# Designing a minibinder against an actinomycete monooxygenase

A binder at this site has to cover a patch of aromatic and aliphatic side chains while accommodating the lysine, arginine and aspartate around it. The target is an antibiotic biosynthesis monooxygenase from Actinomycetes, possibly a single domain of it. All structures and binding changes described here are a computational model's predictions, not observations.

Target sequence: MDHFPATGGPNRRYRWRTIRQWASSGTGSRLYHRRRALTRLPQAVVGRAADERRGAGFVVVFINKLTVIGAEEDLERIYASVAEFMLTQPGLIRYQLVRSTKDPKTYFNVAEWENEESFKRSLAEPEFRKRLSELDGVIKGEPHLSEVVQQGAPAGA

Starting binder, 64 residues: DQVVLNYLFESFHDPEGKRRFAEAWLANDPDSELAPRLLELLDAGDRAGAEATVAQMIQDWANS

Predicted starting complex, target first:
Amino acid sequence: MDHFPATGGPNRRYRWRTIRQWASSGTGSRLYHRRRALTRLPQAVVGRAADERRGAGFVVVFINKLTVIGAEEDLERIYASVAEFMLTQPGLIRYQLVRSTKDPKTYFNVAEWENEESFKRSLAEPEFRKRLSELDGVIKGEPHLSEVVQQGAPAGA
Amino acid sequence: DQVVLNYLFESFHDPEGKRRFAEAWLANDPDSELAPRLLELLDAGDRAGAEATVAQMIQDWANS
């Protein structure tokens, strides 16, 4: 009968098989071409930054897909606590927690950092790990650290 | 890099999650000294020692 004799089983008792799952869920980003460089960014906005790329010099965007396995209100409450600490950290530019309009169990944390070093140093803080651990049993995450390859804004903003 | 992000953000920080972290770390750095120590501490049930070792591994990653 199903691969799992138990139909769905106890939600929070078994370990997540996320290691294998993160590899498969990366397919969305691969829908774009393997050669991002071939499509070149709109040079009017970003070309100067690319010329001076140093490890400390370019923005990274952290994106974590969060699948709710517990209560949705718990996620929002706990993540507000994580964000409260994150907002005190040097290098954070902007934070958003967003929810899929079609699937209320799917959220994304999107955080922009001035550089990878500031992001990594914030993650090494014991307080950050402490607050993150309260998400155990509430969500299943799929984290991605990204660089900006295209960006823009409407003129006249 | 991804090994640390997976541990921190996939929300499995119990002993089994720490074991997966150590194993993924060793797969990427077989010469690690801290990852085998983490596994030994987990086998011994030393949760505080395991947490301290994870903290050191993440600190080292942040400084690399």
């Amino acid at each position: 009968m199903d691969h799992f004799p138990a139909t769905g089983g106890p939600n929070r008792r078994y370990r997540w098989r996320t290691i294998r799952q993160w590899a498969s869920s990366g397919t969305g980003s691969r829908l774009y071409h393997r050669r991002r460089a071939l499509t070149r960014l709109p040079q009017a906005v970003v070309g100067r930054a690319a010329d001076e790329r140093r490890g400390a010099g370019f923005v990274v965007v952290f994106i974590n897909k969060l699948t709710v396995i517990g209560a949705e209100e718990d996620l929002e409450r706990i993540y507000a606590s994580v964000a409260e600490f994150m907002l005190t950290q040097p290098g954070l530019i902007r934070y958003q927690l967003v929810r899929s309009t079609k699937d209320p169990k799917t959220y994304f944390n999107v955080a922009e950092w001035e550089n990878e070093e500031s992001f990594k140093r914030s993650l090494a803080e014991p307080e950050f790990r402490k607050r993150l651990s309260e998400l155990d049993g509430v969500i299943k995450g799929e984290p991605h650290l990204s660089e900006v390859v295209q960006q823009g804004a409407p003129a006249g903003a | 890099d991804q090994v640390v992000l997976n541990y921190l953000f996939e929300s499995f920080h119990d002993p089994e999650g720490k074991r997966r972290f150590a194993e993924a770390w060793l797969a990427n750095d077989p010469d690690s000294e801290l990852a085998p120590r983490l596994l030994e501490l987990l086998d011994a049930g030393d949760r505080a020692g395991a947490e301290a070792t994870v903290a050191q591994m993440i600190q080292d990653w942040a400084n690399s």

In the binder's first helix, Leu5, Leu8 and Phe9 lie against the target's nonpolar patch. His13, in the following loop, hydrogen-bonds to target Asp136, while the fourth helix meets the target at Lys120, Leu123, Ala124 and Arg129. Every change is made in the binder, and each mutant is compared with the incumbent, the best design up to that point.

## The pocket around binder position 9

Changing phenylalanine 9 to isoleucine, alanine 55 to tryptophan and glutamine 59 to tyrosine gives a much poorer predicted binder. Phe9 normally rests against target Phe62, Leu123, Leu132 and Pro143, whereas the other two positions only graze the target. The mutant cannot be placed reliably, so any blame on the lost ring or the added bulk is conjecture.

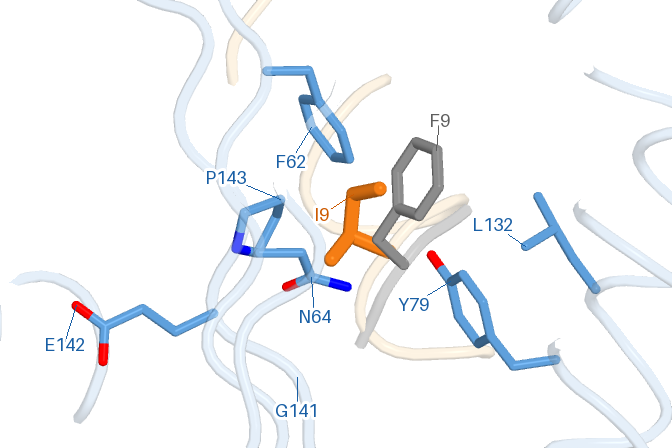
Phenylalanine 9 to isoleucine, overlaid on the earlier pose near target Phe62, Leu132 and Pro143, with the old side chain gray, the new one orange and the target's residues blue. These views use one predicted model apiece and draw its polar contacts as dashes; the discussion ignores those that don't recur across predictions.

With phenylalanine 9 to histidine, alanine 55 to glutamate and tryptophan 61 to tyrosine, the mutant is a far poorer predicted binder. The pose moves, and both smaller rings lose target Leu123. Glu55 gains a salt bridge to target Arg129, but this apparently cannot make up for thinner nonpolar packing.

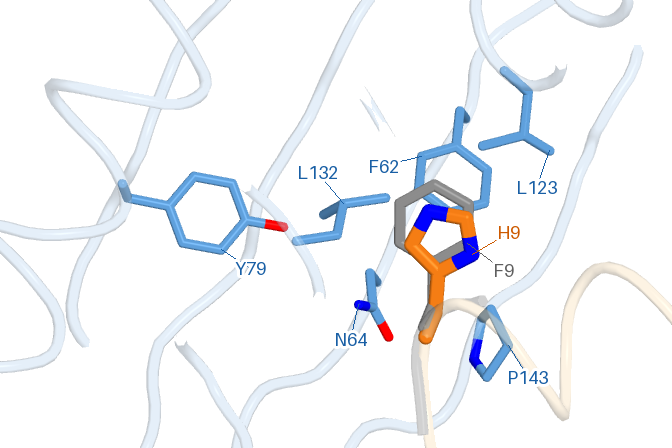
Phenylalanine 9 to histidine, with target Phe62, Leu123, Leu132 and Pro143.

Phenylalanine 9 to tyrosine, arginine 20 to aspartate and serine 64 to tryptophan also make a much poorer predicted binder. In a shifted pose, Tyr9 hydrogen-bonds to target Asn64 and turns toward Leu66, Leu135 and Ile139, keeping only Leu132 of its old partners. Its hydroxyl may draw the ring out of place. Trp64 also loses the backbone hydrogen bond to target Lys120, while position 20 stays off the interface.

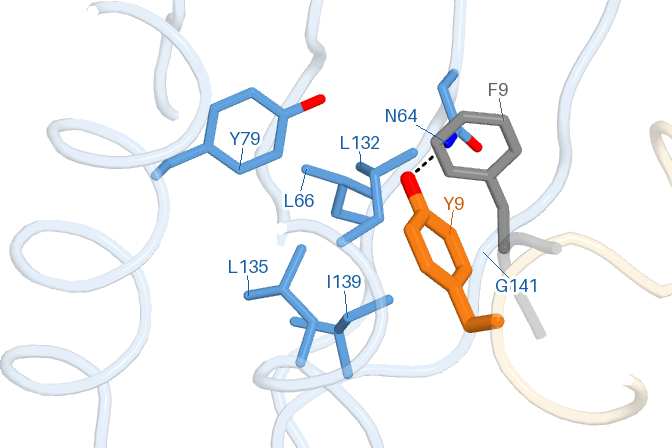
Phenylalanine 9 to tyrosine, with the old binder overlaid on the new pose near target Asn64, Leu66, Leu135 and Ile139.

## The first helix and the target's strands

The mutant carrying asparagine 6 to aspartate, glutamate 10 to alanine and phenylalanine 12 to glycine is a better predicted binder and becomes the incumbent. Glu10 only brushes the target's strand, but Ala10 settles against Gly141 and Pro143, plausibly because a methyl group allows a closer approach. Positions 6 and 12 remain marginal, and binder Ser11 loses target Leu135 and Ile139. No single change can be given the credit.

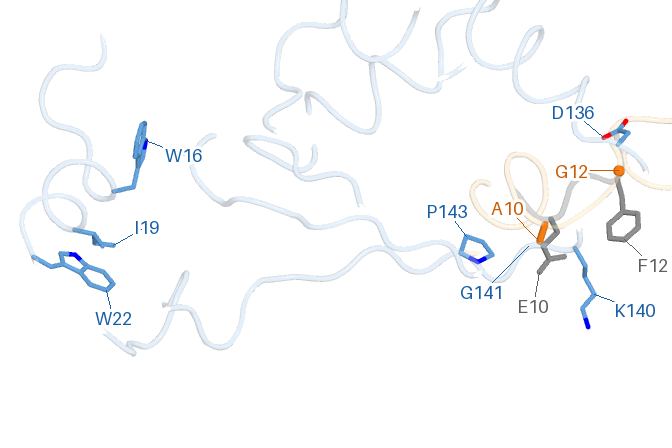
Glutamate 10 to alanine and phenylalanine 12 to glycine, with target Asp136, Lys140, Gly141 and Pro143.

Leucine 5 to methionine with serine 11 to alanine yields a poorer predicted binder. Met5 keeps target Phe119 and Pro143 and reaches Phe62 and Leu145 too, while position 11 loses a faint touch on Asp136. However, binder Ala62 and Ser64 let go of target Lys120, which may outweigh the extra reach.

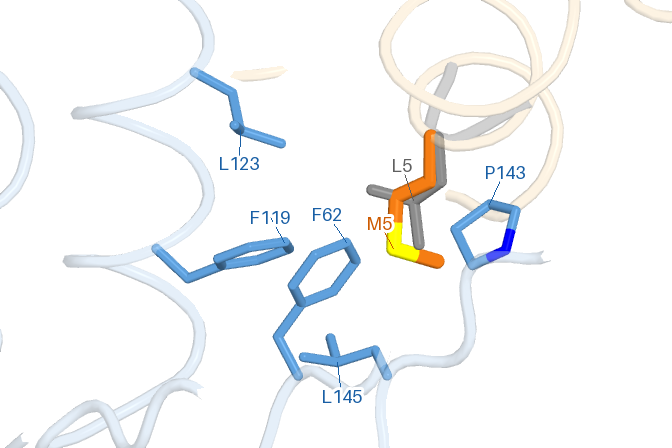
Leucine 5 to methionine, with target Phe62, Phe119, Pro143 and Leu145.

## The fourth helix and the pocket

A much poorer predicted binder results from alanine 55 to lysine and isoleucine 58 to valine. Lys55 brings a positive charge beside target Arg129, and the shorter Val58 no longer sits firmly on Ala124. Repulsion and looser packing are both plausible causes.

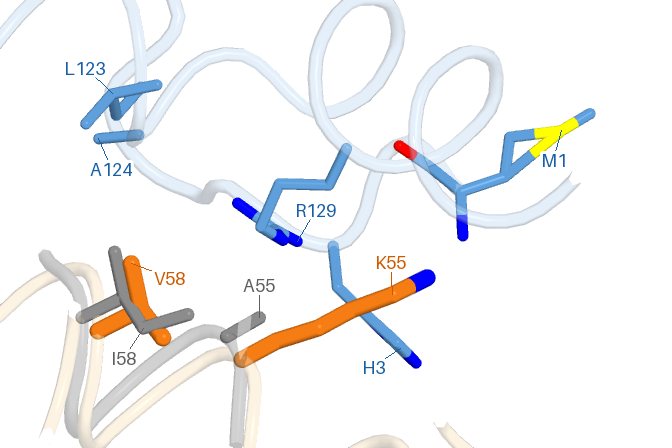
Isoleucine 58 to valine and alanine 55 to lysine, with target Leu123, Ala124 and Arg129.

Phenylalanine 9 to asparagine, paired with isoleucine 58 to threonine, produces a far poorer predicted binder. Thr58 still meets target Ala124, but Asn9 trades all the ring's packing for a hydrogen bond to target Asn64. The pose shifts, and binder residues 8, 10 and 13 lose contacts as well. A small amide probably leaves this greasy pocket underfilled.

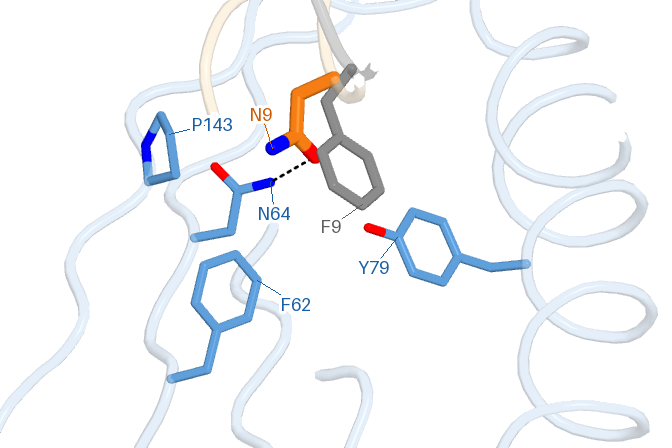
Phenylalanine 9 to asparagine, with the old binder overlaid on the new pose near target Phe62, Asn64 and Pro143.

## The loop and the edges of the interface

Together, aspartate 6 to asparagine, alanine 10 to serine and histidine 13 to arginine give a much poorer predicted binder. Position 6 stays peripheral, while Ser10 exchanges packing on target Gly141 and Pro143 for a hydrogen bond to the Gly141 backbone. Arg13 bonds to the backbone of target Arg129 and Leu132 but gives up His13's hydrogen bonds to Asp136. The new bonds seem a poor substitute for the old fit.

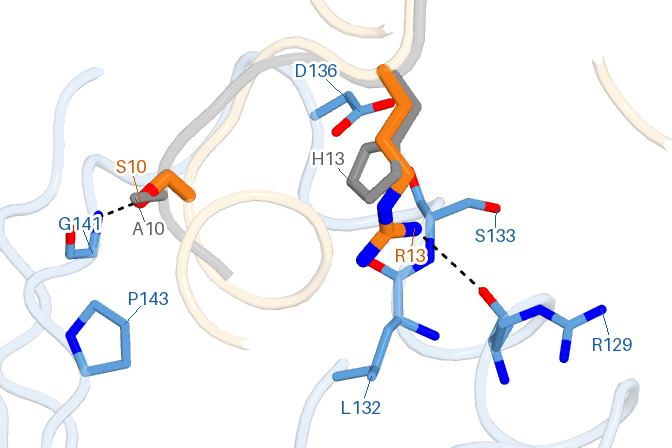
Histidine 13 to arginine and alanine 10 to serine, with the old binder overlaid on the new pose near target Arg129, Leu132, Asp136 and Gly141.

Aspartate 1 to methionine and asparagine 28 to glutamate make a better predicted binder, and both are carried forward. Neither position holds a steady contact in the incumbent or the mutant, so the contacts do not explain the gain.

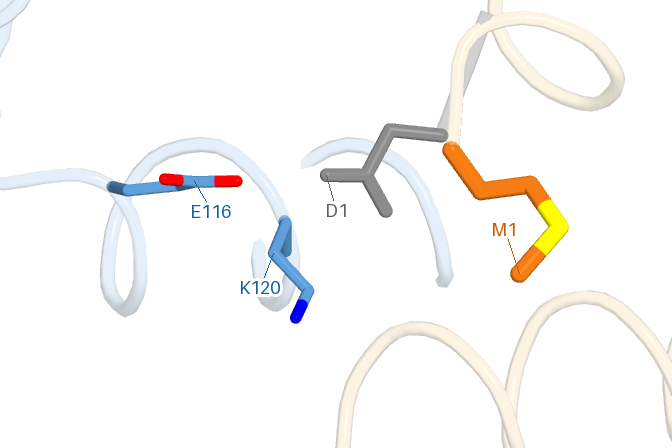
Aspartate 1 to methionine, with target Glu116 and Lys120.

The mutant with leucine 8 to phenylalanine and glycine 12 to serine is a far poorer predicted binder. Phe8 keeps target Leu123 and Leu132 but loses Arg129. Ser12 gains a hydrogen bond to target Asp136 as binder His13 loses one. The serine may compete for that aspartate, or the ring may be too bulky.

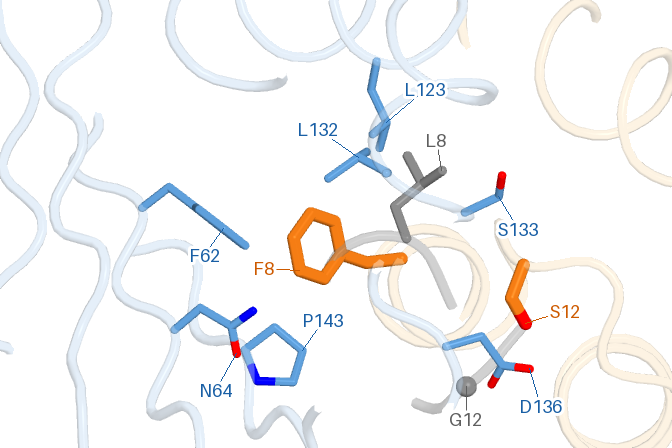
Leucine 8 to phenylalanine and glycine 12 to serine, with the old binder overlaid on the new pose near target Leu123, Leu132 and Asp136.

Glutamine 2 to glutamate plus alanine 55 to aspartate leaves predicted binding about the same, and the incumbent stays. Glu2 loses the hydrogen bond to the backbone of target Pro143. Asp55 forms a salt bridge with target Arg129, and binder Gln59 bonds to the backbone of target Ala124. These effects may cancel, or each may matter little.

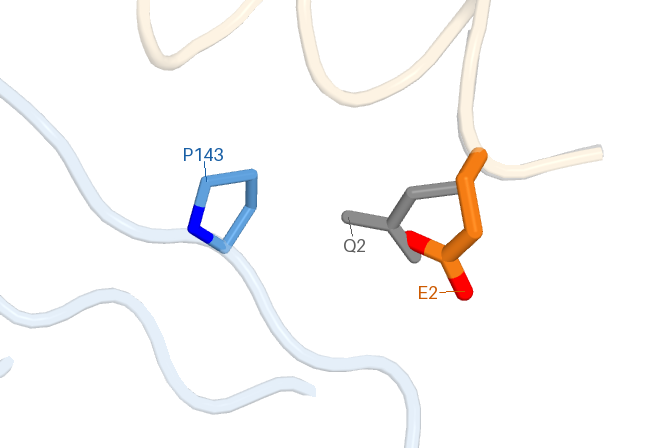
Glutamine 2 to glutamate, with target Pro143.

## Packing along the first helix

Changing leucine 8 to alanine and serine 11 to lysine gives a better predicted binder, which takes over as incumbent. Ala8 keeps only target Leu123, giving up Arg129 and Leu132, and Lys11 has no lasting contact. Yet binder Phe9 now also reaches target Phe119 and Phe128, and Ile58 reaches Arg129. The smaller side chain may let its neighbours seat more deeply, though neither change is tested alone.

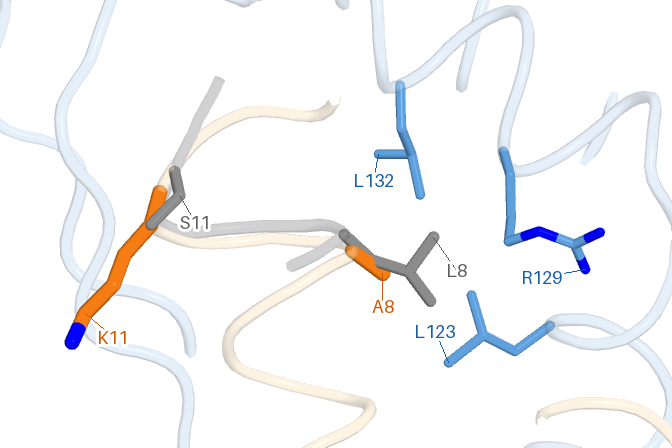
Leucine 8 to alanine and serine 11 to lysine, with target Leu123, Arg129 and Leu132.

Alanine 10 to threonine with aspartate 14 to serine is a poorer predicted binder. Thr10 still lies on target Gly141 and Pro143, but the pose moves and the incumbent's backbone-to-backbone hydrogen bond with Gly141 disappears. The branched side chain may hold the chains apart. Position 14 only skims target Asp136 in either form.

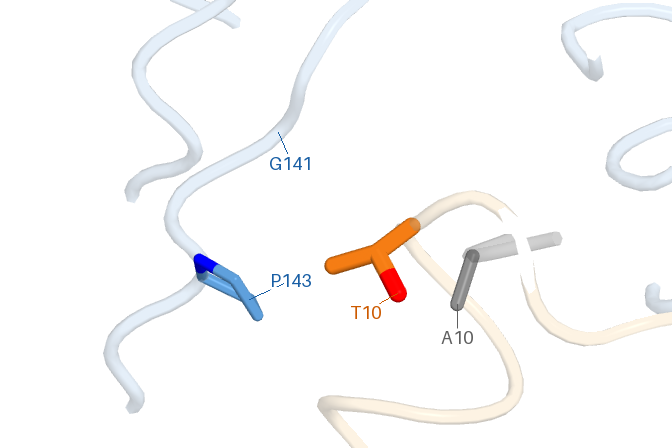
Alanine 10 to threonine, with target Gly141 and Pro143.

After glutamine 2 to methionine and aspartate 6 to glutamate, the mutant is neither a clearly better nor a clearly poorer predicted binder, and is not kept. Met2 loses the hydrogen bond to target Pro143, Glu6 remains marginal, and in a shifted pose binder Phe9 loses target Phe128. Neither lost contact appears essential.

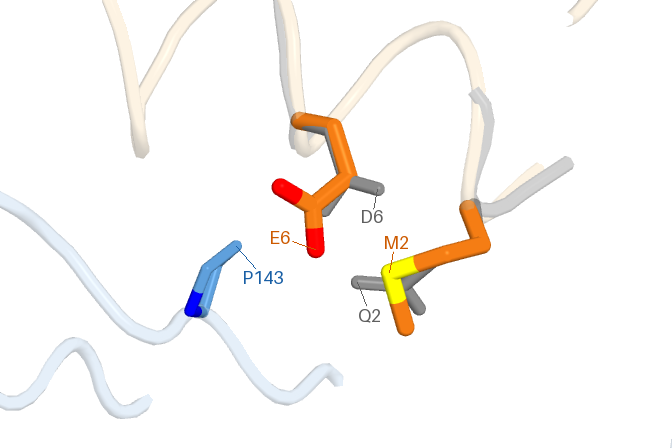
Glutamine 2 to methionine and aspartate 6 to glutamate, with the old binder overlaid on the new pose near target Pro143.

Leucine 5 to isoleucine, phenylalanine 9 to tyrosine and aspartate 31 to tryptophan add up to a poorer predicted binder. The pose shifts, Ile5 adds target Leu145, and position 31 stays clear of the target. This time Tyr9 keeps all the ring's partners except Phe128. Burying its hydroxyl may be costly, but the contacts do not settle the cause.

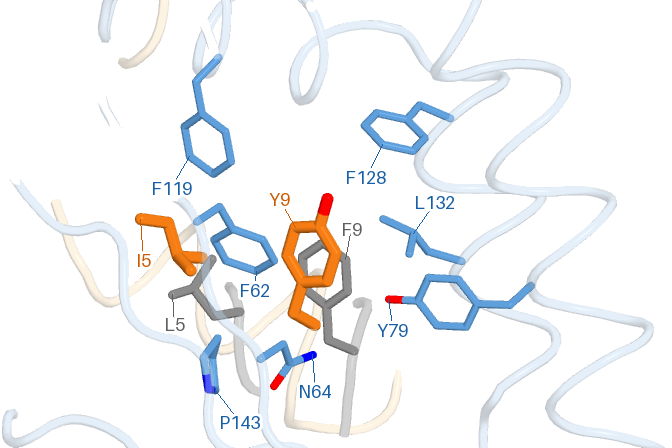
Phenylalanine 9 to tyrosine and leucine 5 to isoleucine, with target Phe62, Phe119, Phe128 and Pro143.

Combining phenylalanine 9 to glutamine, aspartate 29 to serine and alanine 62 to glutamate gives a much poorer predicted binder. In the incumbent, Phe9 fills the pocket, Ala62 rests on target Lys120 and Asp29 is off the interface. No dependable pose emerges for the mutant, so losing the ring is only the likeliest explanation.

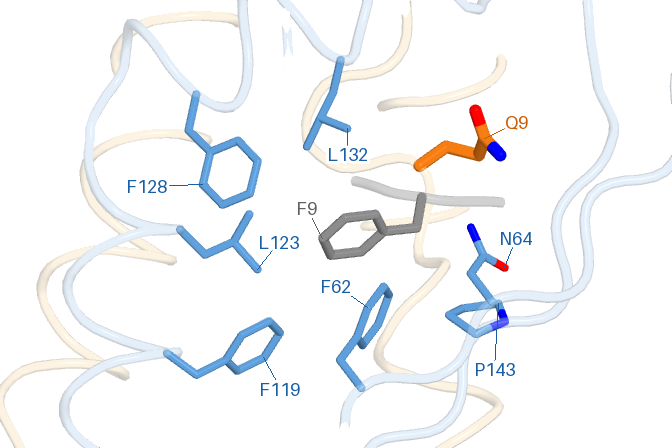
Phenylalanine 9 to glutamine, overlaid on the earlier pose near target Phe62, Phe119, Leu123 and Leu132.

## What the target asks of a binder

The best design is the mutant that introduced Ala8 and Lys11, which also carries Met1, Asp6, Ala10, Gly12 and Glu28. It is a far better predicted binder than the starting design, and its interface is modelled with confidence.

Final sequence: MQVVLDYAFAKGHDPEGKRRFAEAWLAEDPDSELAPRLLELLDAGDRAGAEATVAQMIQDWANS

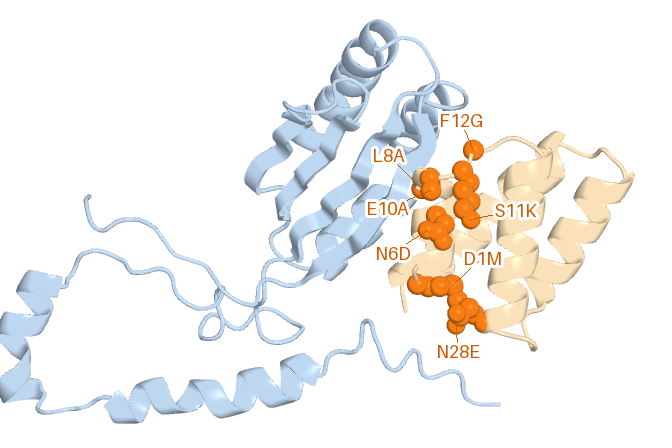
The whole final complex, with the target pale blue, the binder pale orange and the side chains that differ from the start as orange spheres.

The predictions favor phenylalanine at binder position 9, enclosed by target Phe62, Phe119, Leu123, Phe128, Leu132 and Pro143. Every mutant replacing it fares worse, although each carries other changes too. On either side they favor alanine, which at position 8 seems to leave room for the ring and at position 10 lets the backbone meet target Gly141.

Around this core, the favored design keeps Leu5 on target Phe119 and Pro143, His13 bonded to Asp136, and Ile58 against Ala124 and Arg129. The binder's Trp61, Ala62 and Ser64 hold target Lys120, while positions 2 and 6 appear more tolerant.

The predictions argue against polar side chains at position 9, larger ones at 8 and 10, competition with His13, and positive charge beside target Arg129. An added salt bridge or hydrogen bond does not by itself promise a better predicted binder, particularly when it comes at the expense of close nonpolar packing.